# Fitting an antibody to a charged helical surface

The helical face of this anti-sigma factor antagonist from Planctomycetota mixes arginine, lysine and acidic residues with hydrophobic side chains. Covering such a surface displaces water, which is welcome around oily groups but costly around charges left without partners.

Target: MTDAASVTVEQVGDASLVRLSAKRFDAESFDVLTRKLYHMIDREGCRKVVLNLQDVHYLFSESVGLLVGLEKRIKRSGCQLRLCGLRPTVRQTLEISQLHDLFEIHEDEAAALKGF

Starting antibody Fv: VH: DVQLQESGPSLVKPSQTLSLTCSVTGDSITSDFWSWIRKFPGNRLEYMGYVLTSVLALYNPSLKSRISITRDTSKNQYYLDLNSVTTEDTATYYCANFDLDYWGQGTLVTVSA VL: DIVLTQSPATLSVTPGNSVSLSCRASQSISRILHWYQQKSHESPRLLIKYASTLDSGIPSRFSGSGSGTDFTLSINSVETEDFGMYFCQQEYGVWSTFGGGTKLEIK

Here is the predicted structure of the unmutated complex.
Amino acid sequence: MTDAASVTVEQVGDASLVRLSAKRFDAESFDVLTRKLYHMIDREGCRKVVLNLQDVHYLFSESVGLLVGLEKRIKRSGCQLRLCGLRPTVRQTLEISQLHDLFEIHEDEAAALKGF
Amino acid sequence: DVQLQESGPSLVKPSQTLSLTCSVTGDSITSDFWSWIRKFPGNRLEYMGYVLTSVLALYNPSLKSRISITRDTSKNQYYLDLNSVTTEDTATYYCANFDLDYWGQGTLVTVSA
Amino acid sequence: DIVLTQSPATLSVTPGNSVSLSCRASQSISRILHWYQQKSHESPRLLIKYASTLDSGIPSRFSGSGSGTDFTLSINSVETEDFGMYFCQQEYGVWSTFGGGTKLEIK
Repeated sequence: MTDAASVTVEQVGDASLVRLSAKRFDAESFDVLTRKLYHMIDREGCRKVVLNLQDVHYLFSESVGLLVGLEKRIKRSGCQLRLCGLRPTVRQTLEISQLHDLFEIHEDEAAALKGF
Repeated sequence: DVQLQESGPSLVKPSQTLSLTCSVTGDSITSDFWSWIRKFPGNRLEYMGYVLTSVLALYNPSLKSRISITRDTSKNQYYLDLNSVTTEDTATYYCANFDLDYWGQGTLVTVSA
Repeated sequence: DIVLTQSPATLSVTPGNSVSLSCRASQSISRILHWYQQKSHESPRLLIKYASTLDSGIPSRFSGSGSGTDFTLSINSVETEDFGMYFCQQEYGVWSTFGGGTKLEIK
């Protein structure tokens, strides 16, 4: 319980830079993140989202499914999603699961914002 | 146009494993993710789980460790295995895509001694 | 789990009249709610996505409204082919859940 998830949002042009502060991407993190994202989409019609996961140390198998669900939901809402800041373990988990190509992944926030 | 069709037994005895097949036509099984849903008598629907890749599936915690969902890309099919069934597992079982845009016709499975 | 409560459980209507079906969520789910129709011996059919967007091929007599916790499916001038079960579904939470359904039947 000491690792409560939190989310911050910074507007950069017409993109929203979203930073998840959580060591694990679990159901709590997903709930906090989706509440913030859907609030933004409902009020502002956000079309471009950069999600920075640099604080996330692990993806368990459930975590991968949650991330896939997030991607599908964001795209169905008419928004675009780019990921950045993936630690090697997190990136490797997506690659082993054969899902890394589902996502648009960039090294860091600057790379993810370029051309966005 | 994507079409889904469930197949398998209509009667299963308690403690056995319920095994169903979903055949997908009109698209490759690798182009989407695939779900199992069931409808109990009394019209309660339950999302059971889904398969993402040949090695990764996710399951509703309500089913604990009894469920397995797998796929076979060479046959363009995916499968449900539900272990240790009881009469409470009597339901109509549906296959569907991840977003629930396409549903199979459903197959009634009765669990009875 | 996010609980969806549908009311009424059964709604009897004479064809030609209009009806409204309710779905209430146990917590805010934004607009991430979908409506399905299921006729006897058929699979569910998507009617409305994201609370208010008609799916392709769905007659314009169907409409949806709501956001947050309170959602409504309306059918203007019910036709005989509209009788059956109606379910709401949320996709907001980790696991999707469904309402208990409203049976629309001829009066």

Antibody residues are marked HC (heavy chain) or LC (light chain), and unmarked residues belong to the target. Numbering runs sequentially along each chain. All structures and binding changes are computed, and none is confirmed by experiment.

## Step 1: LC Y92->L

LC Y92, in CDR-L3, rests against R35 and Y38. How does leucine alter the interaction?

Prediction: The interaction is enhanced, and this variant becomes the current lead.

Leucine keeps R35 and trades Y38 for T34, so an aliphatic chain may fit here better than a ring. Elsewhere, LC Q27 and the LC S28 backbone gain hydrogen bonds to R35, and HC K64 pairs with E62.

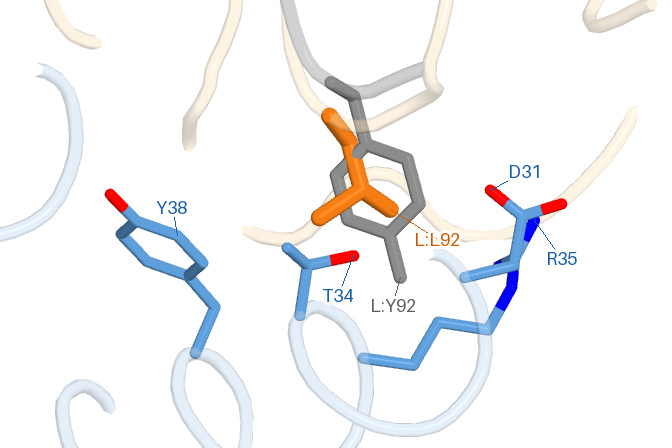
LC Y92->L, with the old side chain gray, the new one orange, and target D31, T34, R35 and Y38 blue. Dashes in these pictures mark polar contacts in a single prediction; the text follows the consensus of the predictions, so the two can differ.

## Step 2: LC S30->Y + LC E91->D

LC S30 hydrogen-bonds to D42. LC E91 has a salt bridge to R76 and a backbone hydrogen bond to R73. Does the double mutant make a better binder?

Prediction: Yes, it binds better, and both mutations carry forward.

Tyrosine spreads across R35, Y38 and H39, while aspartate keeps the backbone bond and moves its salt bridge to R73. HC K64 loses E62. Broader packing or better charge pairing could explain the gain, but their contributions cannot be separated.

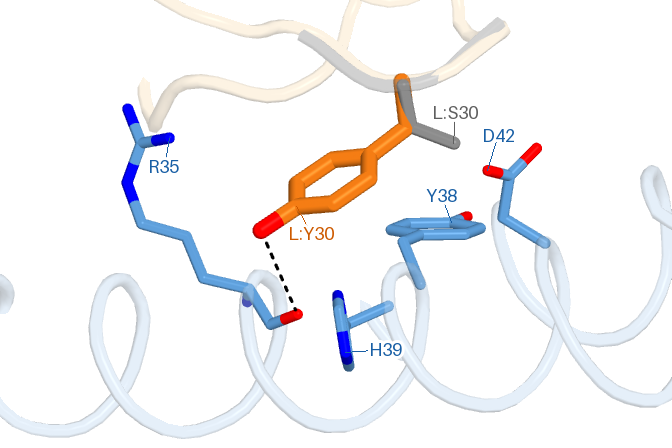
LC S30->Y beside target R35, Y38, H39 and D42.

## Step 3: HC L58->F + LC G93->D

HC L58 lies against E62 and G65, and the LC G93 backbone hydrogen-bonds to R73. How does this variant bind compared with the current lead?

Prediction: It binds far more weakly, and both mutations are dropped.

No reliable bound structure emerges, so contacts cannot show whether the added bulk, the new charge or both are responsible.

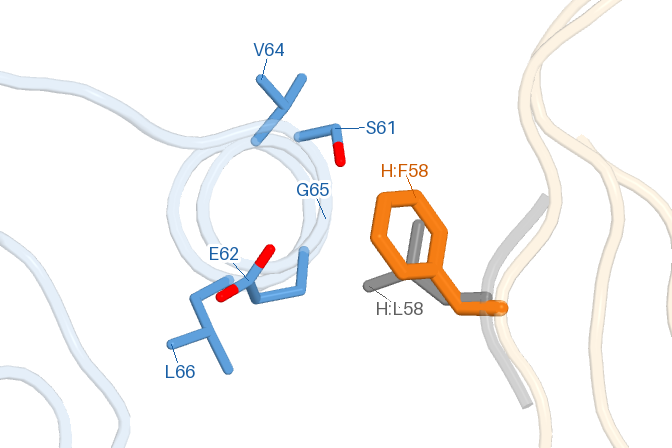
HC L58->F with target S61, E62, V64, G65 and L66.

## Step 4: HC L56->T + HC F98->N

HC L56 touches S61 and V64, while HC F98 covers G69 and K72. Is the variant a tighter or a looser binder?

Prediction: Much looser, so the current lead stays.

The antibody cannot be placed with confidence. Two hydrophobic side chains become smaller and more polar, which plausibly costs packing, though neither can be blamed individually.

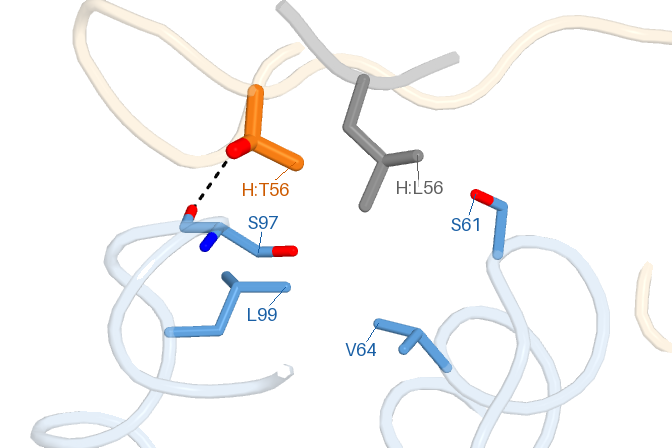
HC L56->T with target S61, V64, S97 and L99.

## Step 5: HC D32->E

HC D32, in CDR-H1, forms a salt bridge with K72. Is binding gained or reduced with a longer acid?

Prediction: Neither; it is about the same, and aspartate stays.

Glutamate makes the same bridge. The flexible lysine can probably accommodate the extra methylene.

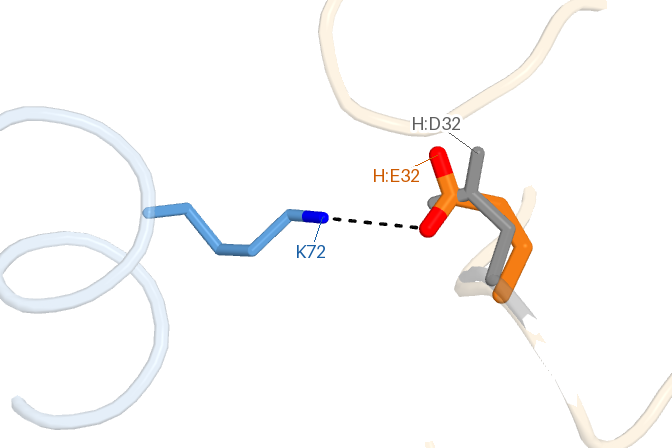
HC D32->E beside target K72.

## Step 6: HC L58->Y

HC L58, in CDR-H2, sits over E62 and G65. What does tyrosine do to the interaction?

Prediction: It leaves the interaction essentially unaltered and is not adopted.

Tyrosine keeps that packing and hydrogen-bonds to the S61 and G65 backbones. LC Y50 gains a bond to the R73 backbone, while HC L56 loses S61. The new bonds may only repay that loss and the cost of shedding water.

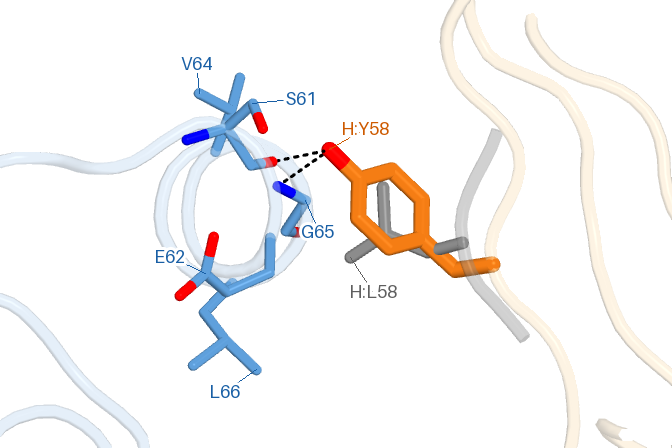
HC L58->Y with target S61, E62, V64, G65 and L66.

## Step 7: HC D32->I

Isoleucine replaces the aspartate paired with K72. Is this a better binder than the current lead?

Prediction: No, it binds worse and is set aside.

Isoleucine finds no lasting contact with the target. Since glutamate is tolerated, the negative charge appears to be what counts here.

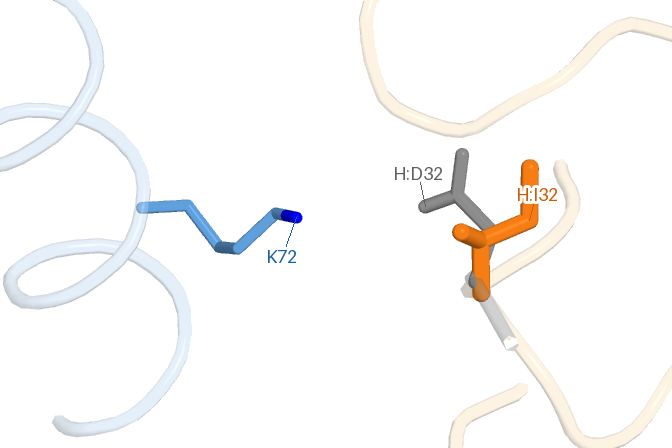
HC D32->I beside target K72.

## Step 8: LC I32->V

LC I32, in CDR-L1, leans on Y38. How does binding compare when valine takes its place?

Prediction: The variant binds more tightly and becomes the current lead.

Valine still touches Y38, so the contacts alone do not explain the gain. Losing one carbon may let the loop settle more comfortably.

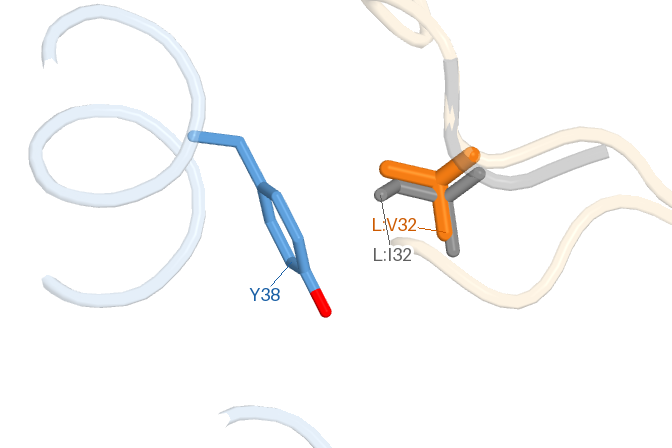
LC I32->V beside target Y38.

## Step 9: HC D32->E + LC S28->T

HC D32 pairs with K72, and LC S28 makes a backbone hydrogen bond to R35. Is the double mutant tighter or looser?

Prediction: Neither; affinity roughly matches the current lead, which stays.

Glutamate preserves the salt bridge, while threonine only grazes R35. Given step 5, the LC S28 hydrogen bond seems to contribute little.

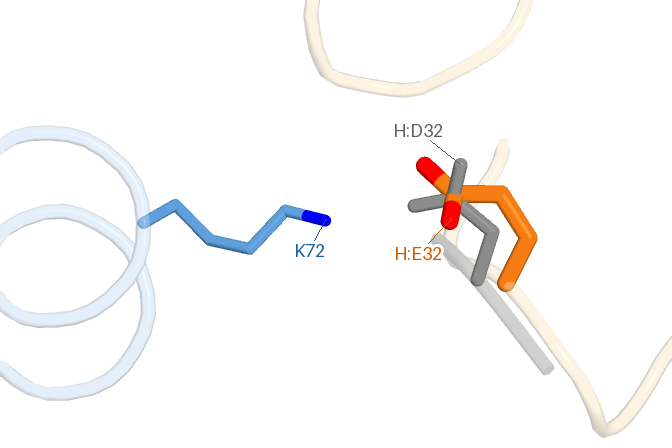
HC D32->E with target K72.

## Step 10: LC V32->F

LC V32 sits against Y38. Is binding gained or reduced with an aromatic ring there?

Prediction: Greatly reduced, so valine stays.

Phenylalanine still meets Y38, but LC Y30 and LC L92 lose R35, and LC H34 loses its hydrogen bond to R76. New contacts from HC T53 and HC V55 to S97, and an HC D99 salt bridge to R76, do not compensate. The ring probably pushes the interface out of alignment, consistent with the predicted order of valine, then isoleucine, then phenylalanine.

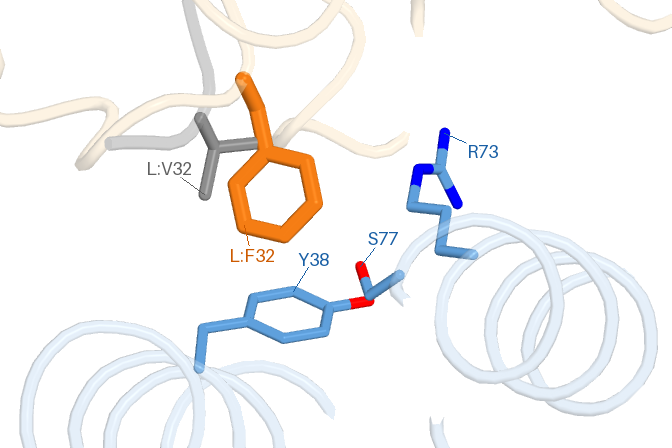
LC V32->F with target Y38, R73 and S77.

## Step 11: HC D99->K

HC D99, in CDR-H3, forms a salt bridge with K72 and meets R76 through packing and a backbone hydrogen bond. How does reversing its charge alter the interaction?

Prediction: The interaction is sharply diminished, and aspartate is retained.

There is no dependable model of this complex. Lysine likely replaces an attraction with repulsion from both K72 and R76.

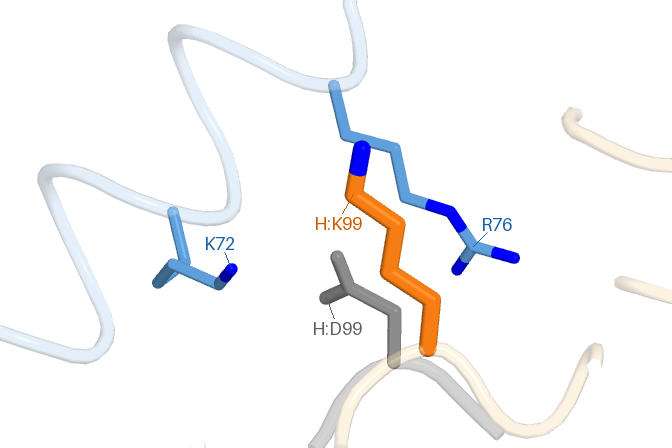
HC D99->K laid onto the earlier design's pose, with target K72 and R76.

## Step 12: LC R31->K

LC R31 forms a salt bridge with D42. Does lysine make a better binder?

Prediction: No, it is about equal, and arginine stays.

Lysine also pairs with D42, suggesting that either positive group serves.

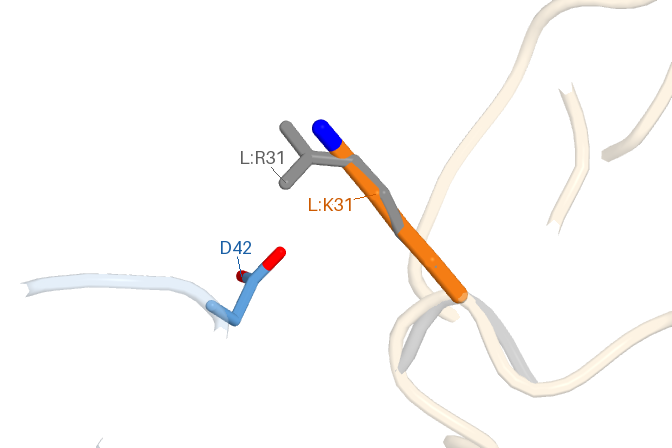
LC R31->K beside target D42.

## Step 13: LC V32->I + LC L92->N

LC V32 touches Y38, and LC L92 nestles against T34, R35 and Y38. How does this variant bind relative to the current lead?

Prediction: It binds far more weakly, and neither mutation is kept.

Isoleucine holds Y38, but asparagine merely brushes F30, Y38 and R73. LC Q27 loses R35, LC Y30 loses H39, and HC D99 loses its backbone bond to R76, while CDR-H2 picks up S97 and Q98. Isoleucine undoes step 8, and asparagine's poor packing probably adds to the cost.

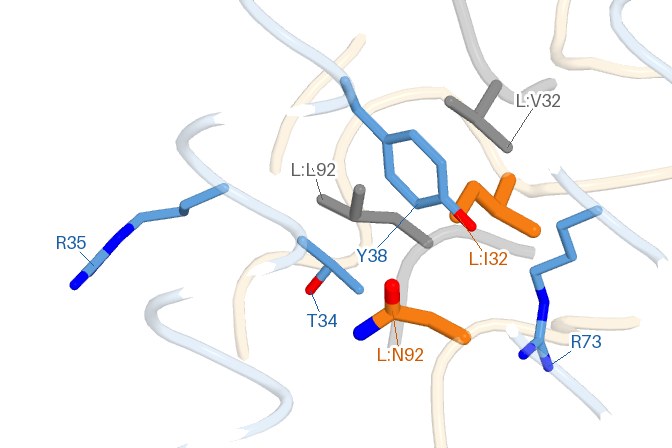
LC V32->I + LC L92->N with target T34, R35, Y38 and R73.

## Step 14: LC G93->M

LC G93 reaches R73 through a backbone hydrogen bond. Does methionine make binding tighter or looser?

Prediction: Neither; affinity is about the same, and glycine stays.

Methionine keeps the bond and touches D31, while LC D91 gains a salt bridge to R76. A side chain evidently fits, though the extra contacts bring no clear benefit. The nearby D31 might have repelled the aspartate in step 3, but that mutation is not tested alone.

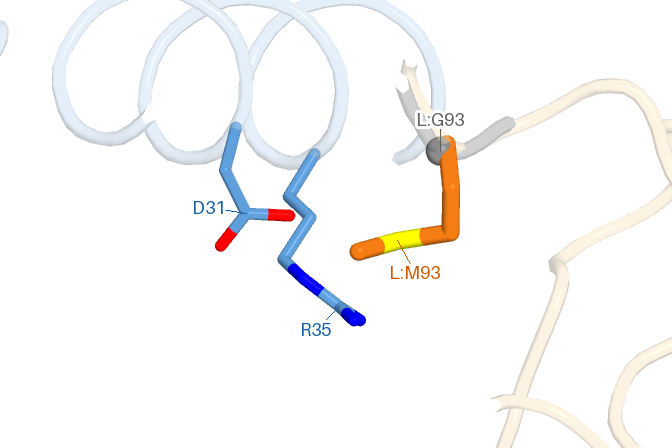
LC G93->M beside target D31 and R35.

## Step 15: LC L92->K

LC L92 contacts T34, R35 and Y38. Is binding gained or reduced with lysine?

Prediction: Neither; it is roughly unchanged, and leucine stays.

Lysine lies along T34 and R35, hydrogen-bonds to T34 and forms a salt bridge with D31. Its hydrocarbon stem probably stands in for leucine, while the nearby positive charge of R35 may offset the new attractions.

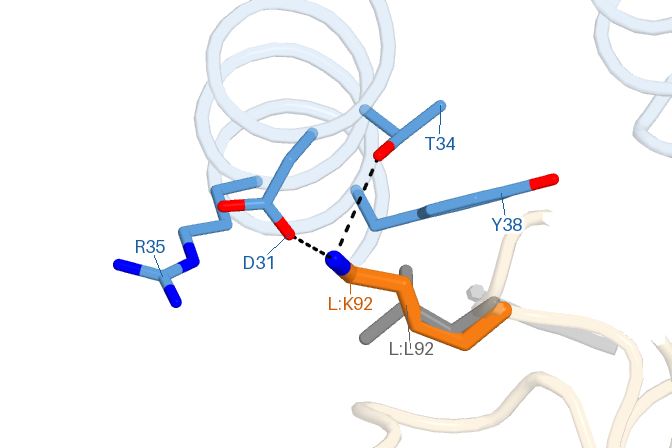
LC L92->K with target D31, T34, R35 and Y38.

## The final design

The best design carries LC S30->Y + LC I32->V + LC E91->D + LC Y92->L. It is predicted to bind far better than the start, with a confidently modelled interface.

Final sequences: VH: DVQLQESGPSLVKPSQTLSLTCSVTGDSITSDFWSWIRKFPGNRLEYMGYVLTSVLALYNPSLKSRISITRDTSKNQYYLDLNSVTTEDTATYYCANFDLDYWGQGTLVTVSA VL: DIVLTQSPATLSVTPGNSVSLSCRASQSIYRVLHWYQQKSHESPRLLIKYASTLDSGIPSRFSGSGSGTDFTLSINSVETEDFGMYFCQQDLGVWSTFGGGTKLEIK

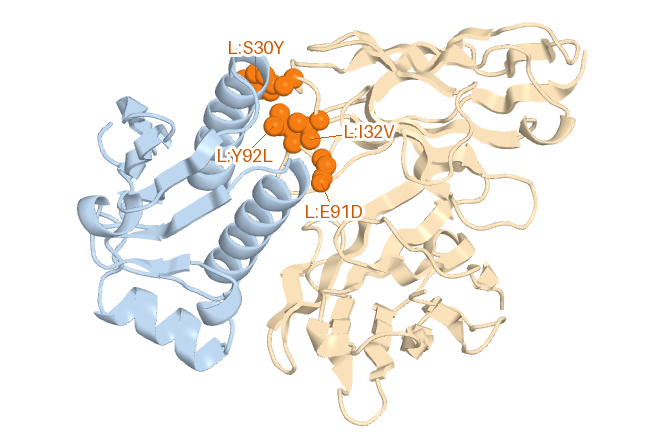
The final complex, with the target pale blue, the binder pale orange and side chains that differ from the start as orange spheres.

## What this target wants

The predictions favor acids facing the basic cluster of K72, R73 and R76. HC D32 and HC D99 pair with K72, LC D91 with R73, and HC D101 with R76. Either acid serves at HC 32, just as either arginine or lysine serves at LC 31, opposite D42.

Around T34, R35, Y38 and H39, shape appears to matter most. The favored arrangement has a small valine at LC 32, an aliphatic stretch reaching T34 from LC 92, and tyrosine at LC 30, although that ring is tested only together with LC D91.

Hydrophobic residues supply much of the remaining modelled interface. HC F33 and HC L52 cover V68, HC L56 and HC L58 lie along S61 to G65, HC F98 meets G69 and K72, and LC V94 touches A27, F30 and L66.

The predictions argue against removing the charge at HC 32, reversing it at HC 99, or adding bulk at LC 32. Paired mutations also suggest caution with small polar residues at HC 56, HC 98 and LC 92, and with HC F58 alongside LC D93. Overall, they reward matched charges and a comfortable fit more reliably than extra contacts.